# Substitutions in a minibinder against an acyl-CoA thioesterase

The target is an acyl-CoA thioesterase from Oscillospiraceae, or possibly one domain of it. The binding site is a β-strand with neighbouring loops and helical residues.

Target sequence: MVIYERTPFYYETDQMKIIHHSNYIRWFEEARVYYLEKVGIIFAEQEAKGIVCPVLTMNAQYRKMVHFGEPVEIETRLNLYNGLRYGFSYTVRNQKTGEICCTGESTHCFLNPEGNLMKVKKEYPEMHELLMKYLAEDAK

Starting binder, 66 residues: GMPYYEIVVDAIDPDTGEIVFALQMQFYLSAAVTEREARRISRESRDESRRKYPGYRVEARLRYHN

The two are predicted to dock like this:
């Protein structure tokens, strides 16, 4: 698993200075990108190859409010990979209190440059091996 | 457990009926979300998905779980 840390910006809050719910989905994306880069999957290389990674499903459970200036950490785990689809779980914790503020999951696929579902083991074997490795590591 | 509002948004291909994007959000009362706020979030989420998936049928549902 990988820990991503950030502090909410003022513009991410609503008029009550509470983090707007849509920002957690953006935070999940930040944490997901951070996870992939930490394990060796570089977005610039995927973009150069014409690979896109659409989000297929997203869920989020909002448990506690986060206010402006309250730092959080986002624990990201790769919890699904089958050679076609991959998925993550997210846990957002208030860094000072340790309380879980939000949890979520997402699933994704890869599209090759032709716009078709990519068979990762065949079309990108290095990434396949990394995803297999970290799926096993995060299951521990 | 704790009561919560559930919001589900689906983006559906109008030609095939396939769901191309599915969003589920659960707002627990410990997050201080009111019914009025849940209704607003449901509309905002539907509208955002309509912008992201132009030409798709976007459906939103709101349900309270006790």
């Amino acid at each position: 698993m990988v820990i991503y840390e950030r502090t909410p910006f003022y513009y991410e809050t609503d008029q009550m200075k509470i983090i707007h719910h849509s920002n957690y989905i953006r935070w999940f994306e930040e944490a997901r990108v951070y996870y992939l880069e930490k394990v060796g999957i570089i977005f610039a290389e995927q973009e150069a190859k014409g690979i896109v990674c659409p989000v297929l499903t997203m869920n989020a459970q909002y448990r506690k409010m986060v206010h402006f200036g309250e730092p959080v950490e986002i624990e990201t785990r790769l919890n699904l990979y089958n050679g076609l689809r991959y998925g993550f779980s997210y846990t957002v914790r208030n860094q000072k209190t340790g309380e879980i503020c939000c949890t979520g999951e997402s699933t994704h696929c890869f599209l090759n440059p032709e716009g078709n579902l990519m068979k990762v083991k065949k079309e990108y074997p290095e990434m396949h091996e990394l995803l297999m490795k970290y799926l096993a590591e995060d299951a521990k | 457990g704790m009561p919560y509002y559930e919001i589900v948004v689906d983006a559906i291909d109008p030609d095939t009926g396939e769901i191309v994007f599915a969003l589920q959000m659960q707002f627990y009362l410990s997050a201080a979300v009111t019914e009025r706020e849940a209704r607003r979030i449901s509309r905002e989420s539907r509208d955002e998905s309509r912008r992201k998936y132009p030409g798709y049928r976007v459906e939103a549902r709101l349900r309270y779980h006790n």

All structures and binding outcomes here come from computation, not experiment.

The binder's second strand pairs with target residues L56 to Y62 through backbone hydrogen bonds from its own A22, Q24, Q26 and Y28. The following loop meets target R63 to M65, while binder M25, F27 and I41 gather around target H21. Each design is made from the best so far, called the baseline, and compared with it. Substitutions always refer to the binder.

## Design 1: F21H and Y28W

The predicted consequence of F21H with Y28W is a large loss in binding. Binder F21, early in the pairing strand, rests against target V55, whereas the more polar histidine only grazes target T57. At the other end, tryptophan keeps the tyrosine's contacts with target Y62 and R63 but loses Q61. Binder Q24 gains packing against target N59, yet hydrogen bonds to target L56 and H20 disappear, as does the contact of binder M25 with target H21. Either substitution could be responsible.

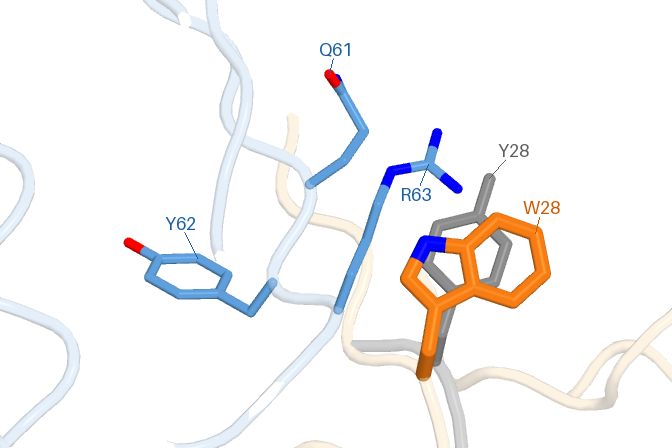
Y28W beside target Q61, Y62 and R63, with the old side chain gray, the new one orange and target residues blue. Here and below, any dashes link polar atoms that lie close in one sampled model; only those that persist from model to model count as bonds in the text.

## Design 2: M25Y and F27I

With M25Y and F27I, modelled binding suffers greatly. Both original strand residues lie against target H21 and Y62. The variant binds in a different pose, where the tyrosine hydrogen-bonds to target N59 and packs along N59 to Q61, and the isoleucine hardly reaches target M58 and N59. The original pair probably helps set the binder's orientation.

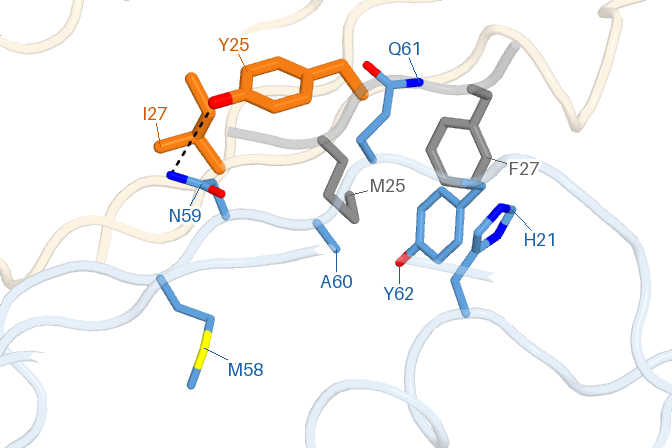
M25Y and F27I with target H21 and M58 to Y62.

## Design 3: F21M and I41L

The model says that F21M with I41L greatly weakens the interface. In the baseline, binder F21 covers target V55, and I41, in the binder's first helix, meets target H21. Both replacements are hydrophobic, but the variant cannot be placed reliably, so its contacts offer no explanation.

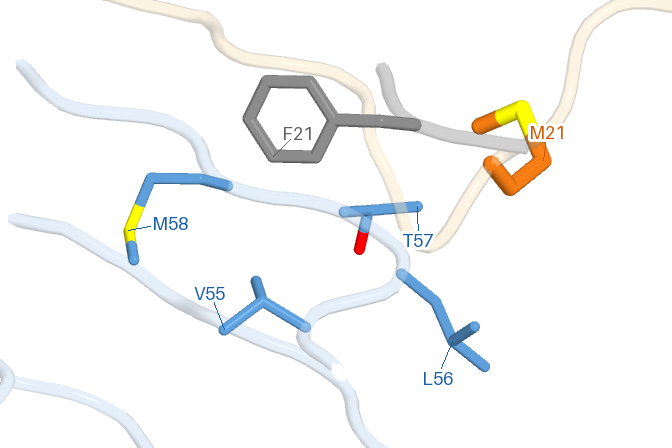
F21M laid onto the baseline pose, near target V55 to M58.

## Design 4: A22S

Consider A22S, which is predicted to leave binding about the same. Serine keeps alanine's hydrogen bonds to target L56 and M58. These belong to the backbone, which may explain why an added hydroxyl matters little. The baseline retains alanine.

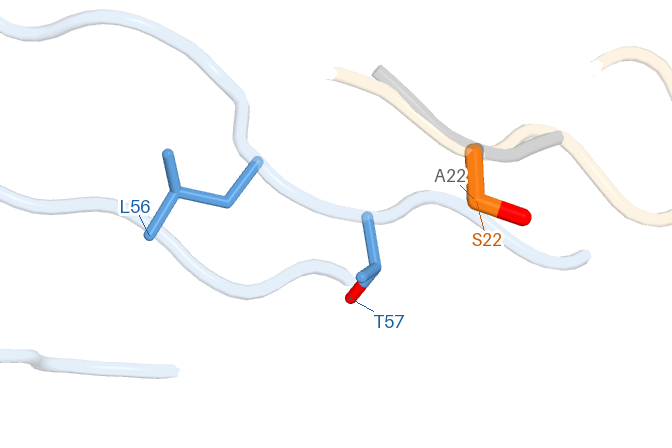
A22S beside target L56 and T57.

## Design 5: V20I

V20I is expected to make the binder much less effective than the baseline. This strand valine only brushes target V55 and L56, and isoleucine makes no lasting contact. The pose shifts, and binder M25 loses target H21. The extra bulk may disturb the binder's own packing, though the contacts do not establish this.

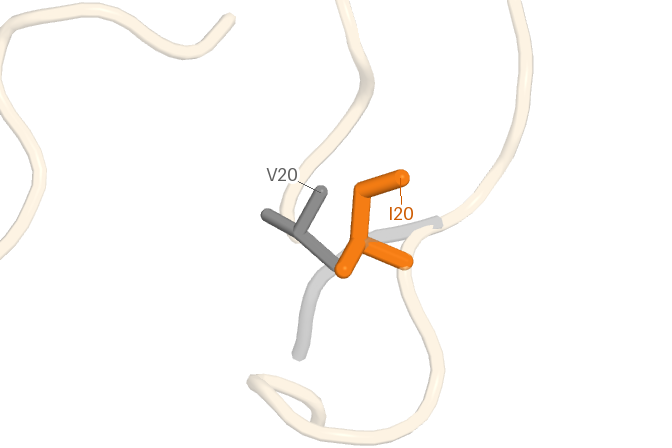
V20I with the old binder laid onto the new pose, and no target residue close enough to draw.

## Design 6: Y28W

For Y28W alone, the computed result is a large loss in complex formation. The tyrosine packs against target Q61 and R63 while its backbone bonds to Y62. With tryptophan, no dependable pose emerges. The larger ring may fit this end of the strand poorly, which could account for Design 1 without showing that F21H is harmless.

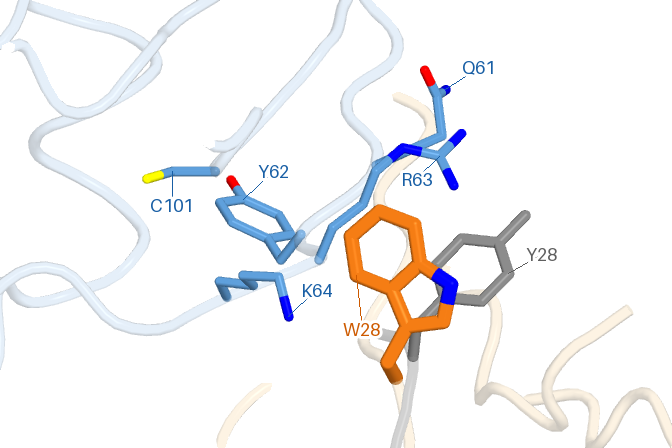
Y28W laid onto the baseline pose, with target Q61 to K64 and C101.

## Design 7: A22G and Q26Y

As for A22G with Q26Y, predicted binding suffers badly. Binder A22 originally pairs with target L56 and M58, and binder Q26 with target A60 and Y62. In the new pose, glycine merely skims target Q61 to R63. Tyrosine keeps the backbone bond to target A60 but settles against H21, I25 and Y62. Glycine may loosen the strand, or the ring may favor another site, and this design cannot separate the two.

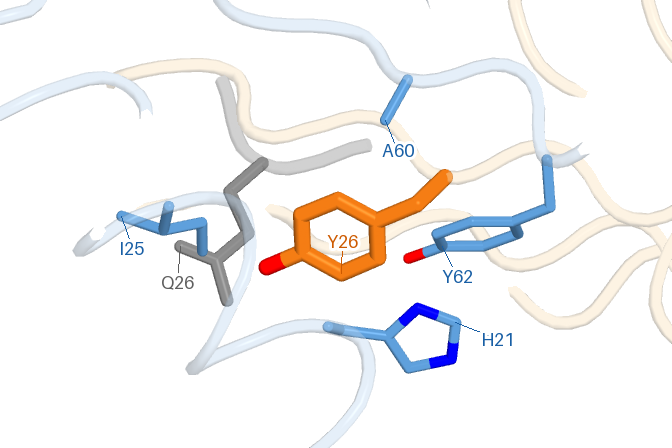
Q26Y with target H21, I25, A60 and Y62, the old binder laid onto the new pose.

## Design 8: S45Q

According to the model, S45Q leaves the interface about as strong as before. This helix serine scarcely contacts target H21, and the longer glutamine only brushes target H21 and S22. The position appears peripheral, and serine stays.

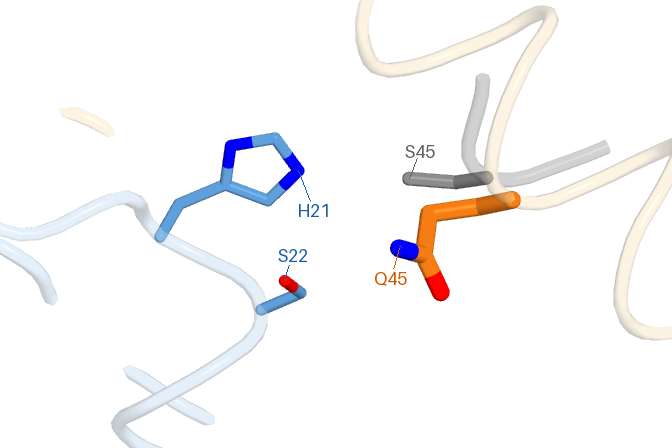
S45Q near target H21 and S22.

## Design 9: Q26M

Consider Q26M, which is predicted to worsen binding sharply. Glutamine lies against target Q61, with backbone bonds to A60 and Y62. In a different pose, methionine packs against target I25 and M58 and bonds to the M58 backbone. Like the tyrosine in Design 7, it ends up at target I25, suggesting that a hydrophobic side chain here encourages a competing arrangement.

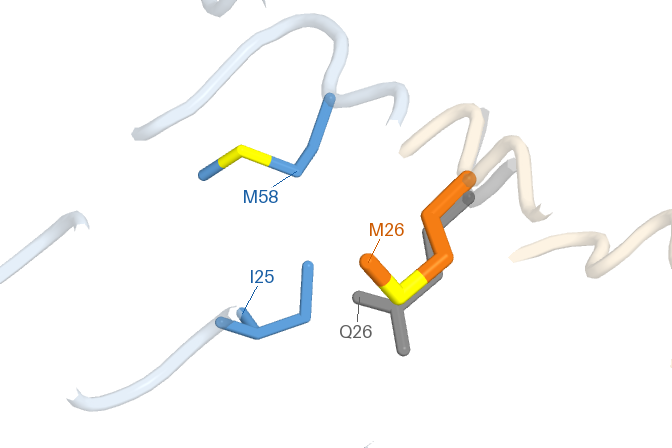
Q26M with target I25 and M58, the old binder laid onto the new pose.

## Design 10: F27Y

F27Y is expected to render the binder far weaker than the baseline. Phenylalanine sits against target H21 and Y62, whereas tyrosine meets target N59 in another pose. Since only a hydroxyl is added, the original site may lack the room or the hydrogen-bond partner that it needs.

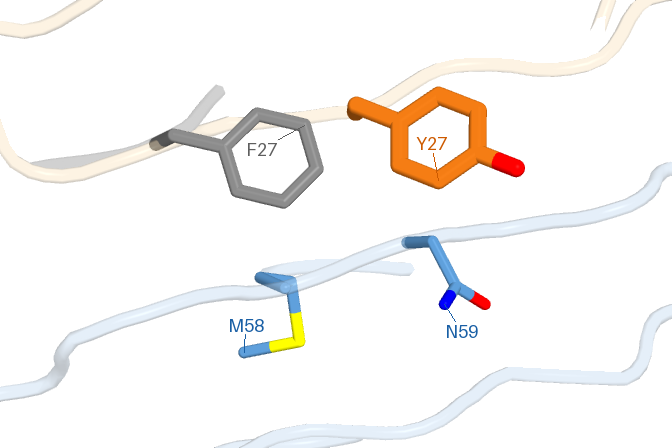
F27Y with target M58 and N59, the old binder laid onto the new pose.

## Design 11: Q26K and A32G

The predicted consequence of Q26K with A32G is a gain in binding. Lysine preserves glutamine's backbone bonds to target A60 and Y62 and its packing against Q61. Its charged tip may discourage the rearrangements seen with methionine and tyrosine. In the loop, glycine gives up most of alanine's contact with target M65. These contacts do not explain the gain, and neither substitution can be credited alone. Both enter the baseline.

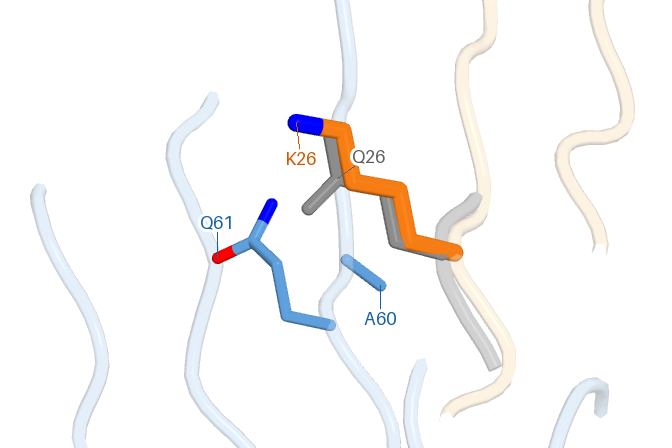
Q26K beside target A60 and Q61.

## Design 12: A31F

With A31F, modelled binding improves. In the baseline, this loop alanine touches target Y62 and R63 and bonds to the R63 backbone. Phenylalanine keeps those interactions and also reaches target Y24, K64 and M65. The ring probably covers aromatic and aliphatic surface that a methyl group leaves exposed. A31F is carried forward.

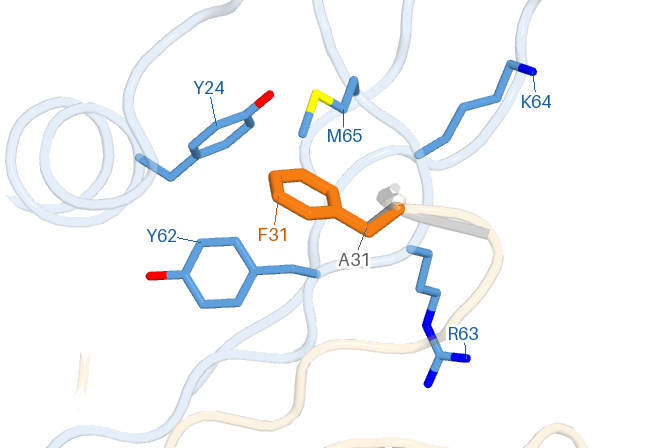
A31F among target Y24 and Y62 to M65.

## Design 13: V20W and F27T

The model indicates that V20W with F27T severely weakens the interface. Binder V20 lies at the fringe, near target V55 and L56, while binder F27 engages target H21 and Y62. The variant has no reliable placement. Threonine could not cover the same surface as a phenyl ring, but both positions have already proved sensitive, so either change may be the cause.

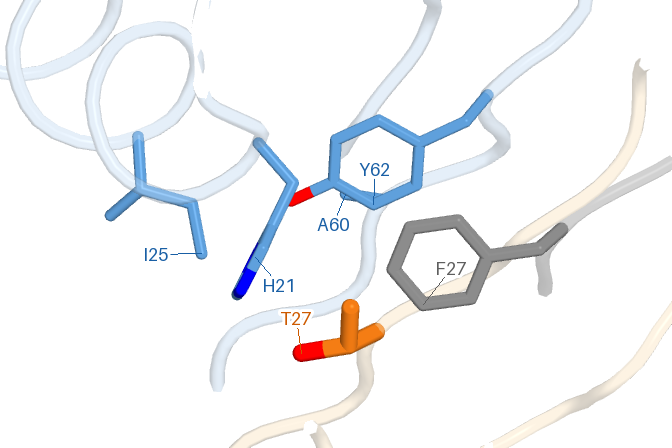
F27T laid onto the baseline pose, with target H21, I25, A60 and Y62.

## Design 14: I41V

Consider I41V, which makes little difference to computed binding. Valine is shorter than isoleucine but likewise β-branched, and it still rests against target H21. The extra carbon seems dispensable, although the baseline keeps isoleucine.

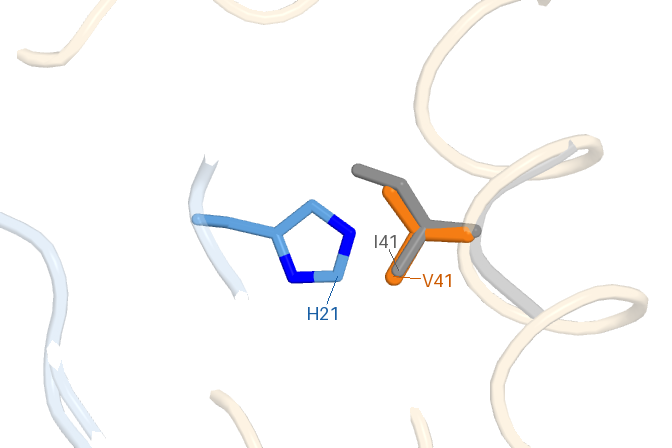
I41V beside target H21.

## Design 15: A22V

A22V is expected to leave the binder about as effective as the baseline. The backbone bonds to target L56 and M58 persist, as they do with serine, again suggesting that the main chain does the work here. Alanine is retained.

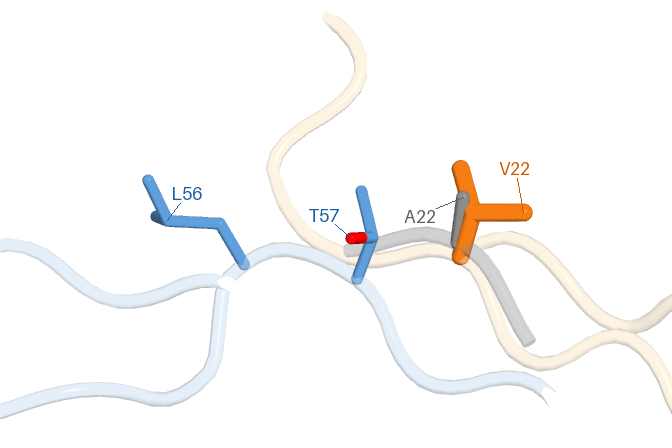
A22V beside target L56 and T57.

## Design 16: S30D

For S30D, the prediction is no appreciable difference in binding. The loop serine hydrogen-bonds to the backbone of target R63, whereas aspartate packs against target K64 and forms a salt bridge with it. One polar interaction seems to offset the other, and serine stays.

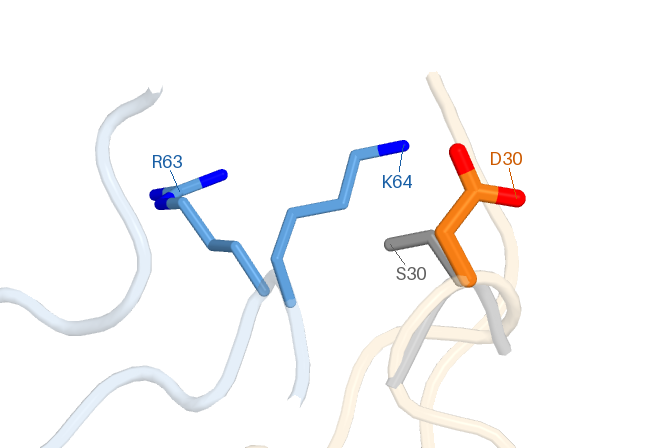
S30D with target R63 and K64.

## The final binder

The best overall is Design 12, which carries Q26K, A31F and A32G. It is predicted to bind far better than the starting binder, through a confidently modelled interface.

Final sequence: GMPYYEIVVDAIDPDTGEIVFALQMKFYLSFGVTEREARRISRESRDESRRKYPGYRVEARLRYHN

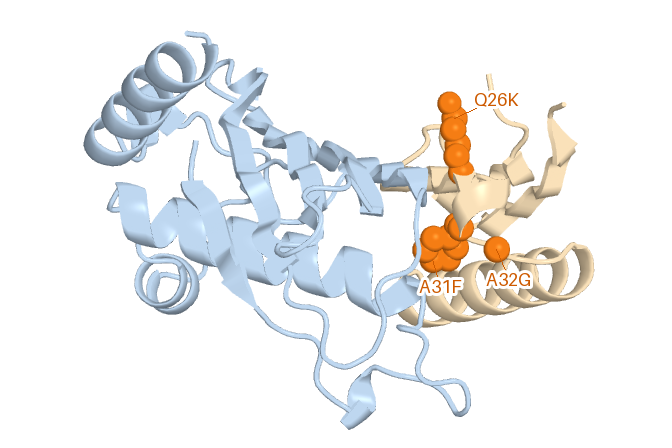
The final complex, with the target pale blue, the binder pale orange and the side chains changed from the start as orange spheres.

## What this target wants from a binder

The predictions favor a strand that pairs with target L56 to Y62 through the backbone of binder positions 22, 24, 26 and 28. Position 22 accepts alanine, serine or valine. Position 26 suits a long side chain with a polar end beside target Q61, and position 28 prefers tyrosine to tryptophan.

Hydrophobic side chains complete the modelled interface. Phenylalanine is favored at binder position 27, against target H21 and Y62, and at position 31, against target Y24 and Y62 to M65. Isoleucine or valine serves at position 41. Binder F21, L23 and M25 cover target V55, M58 and Y62 respectively, although none is varied alone. Binder positions 30 and 45 tolerate the polar replacements tried.

The predictions disfavor hydrophobic replacements at position 26, even an added hydroxyl at position 27, and extra bulk at position 20, despite its slight contact with the target.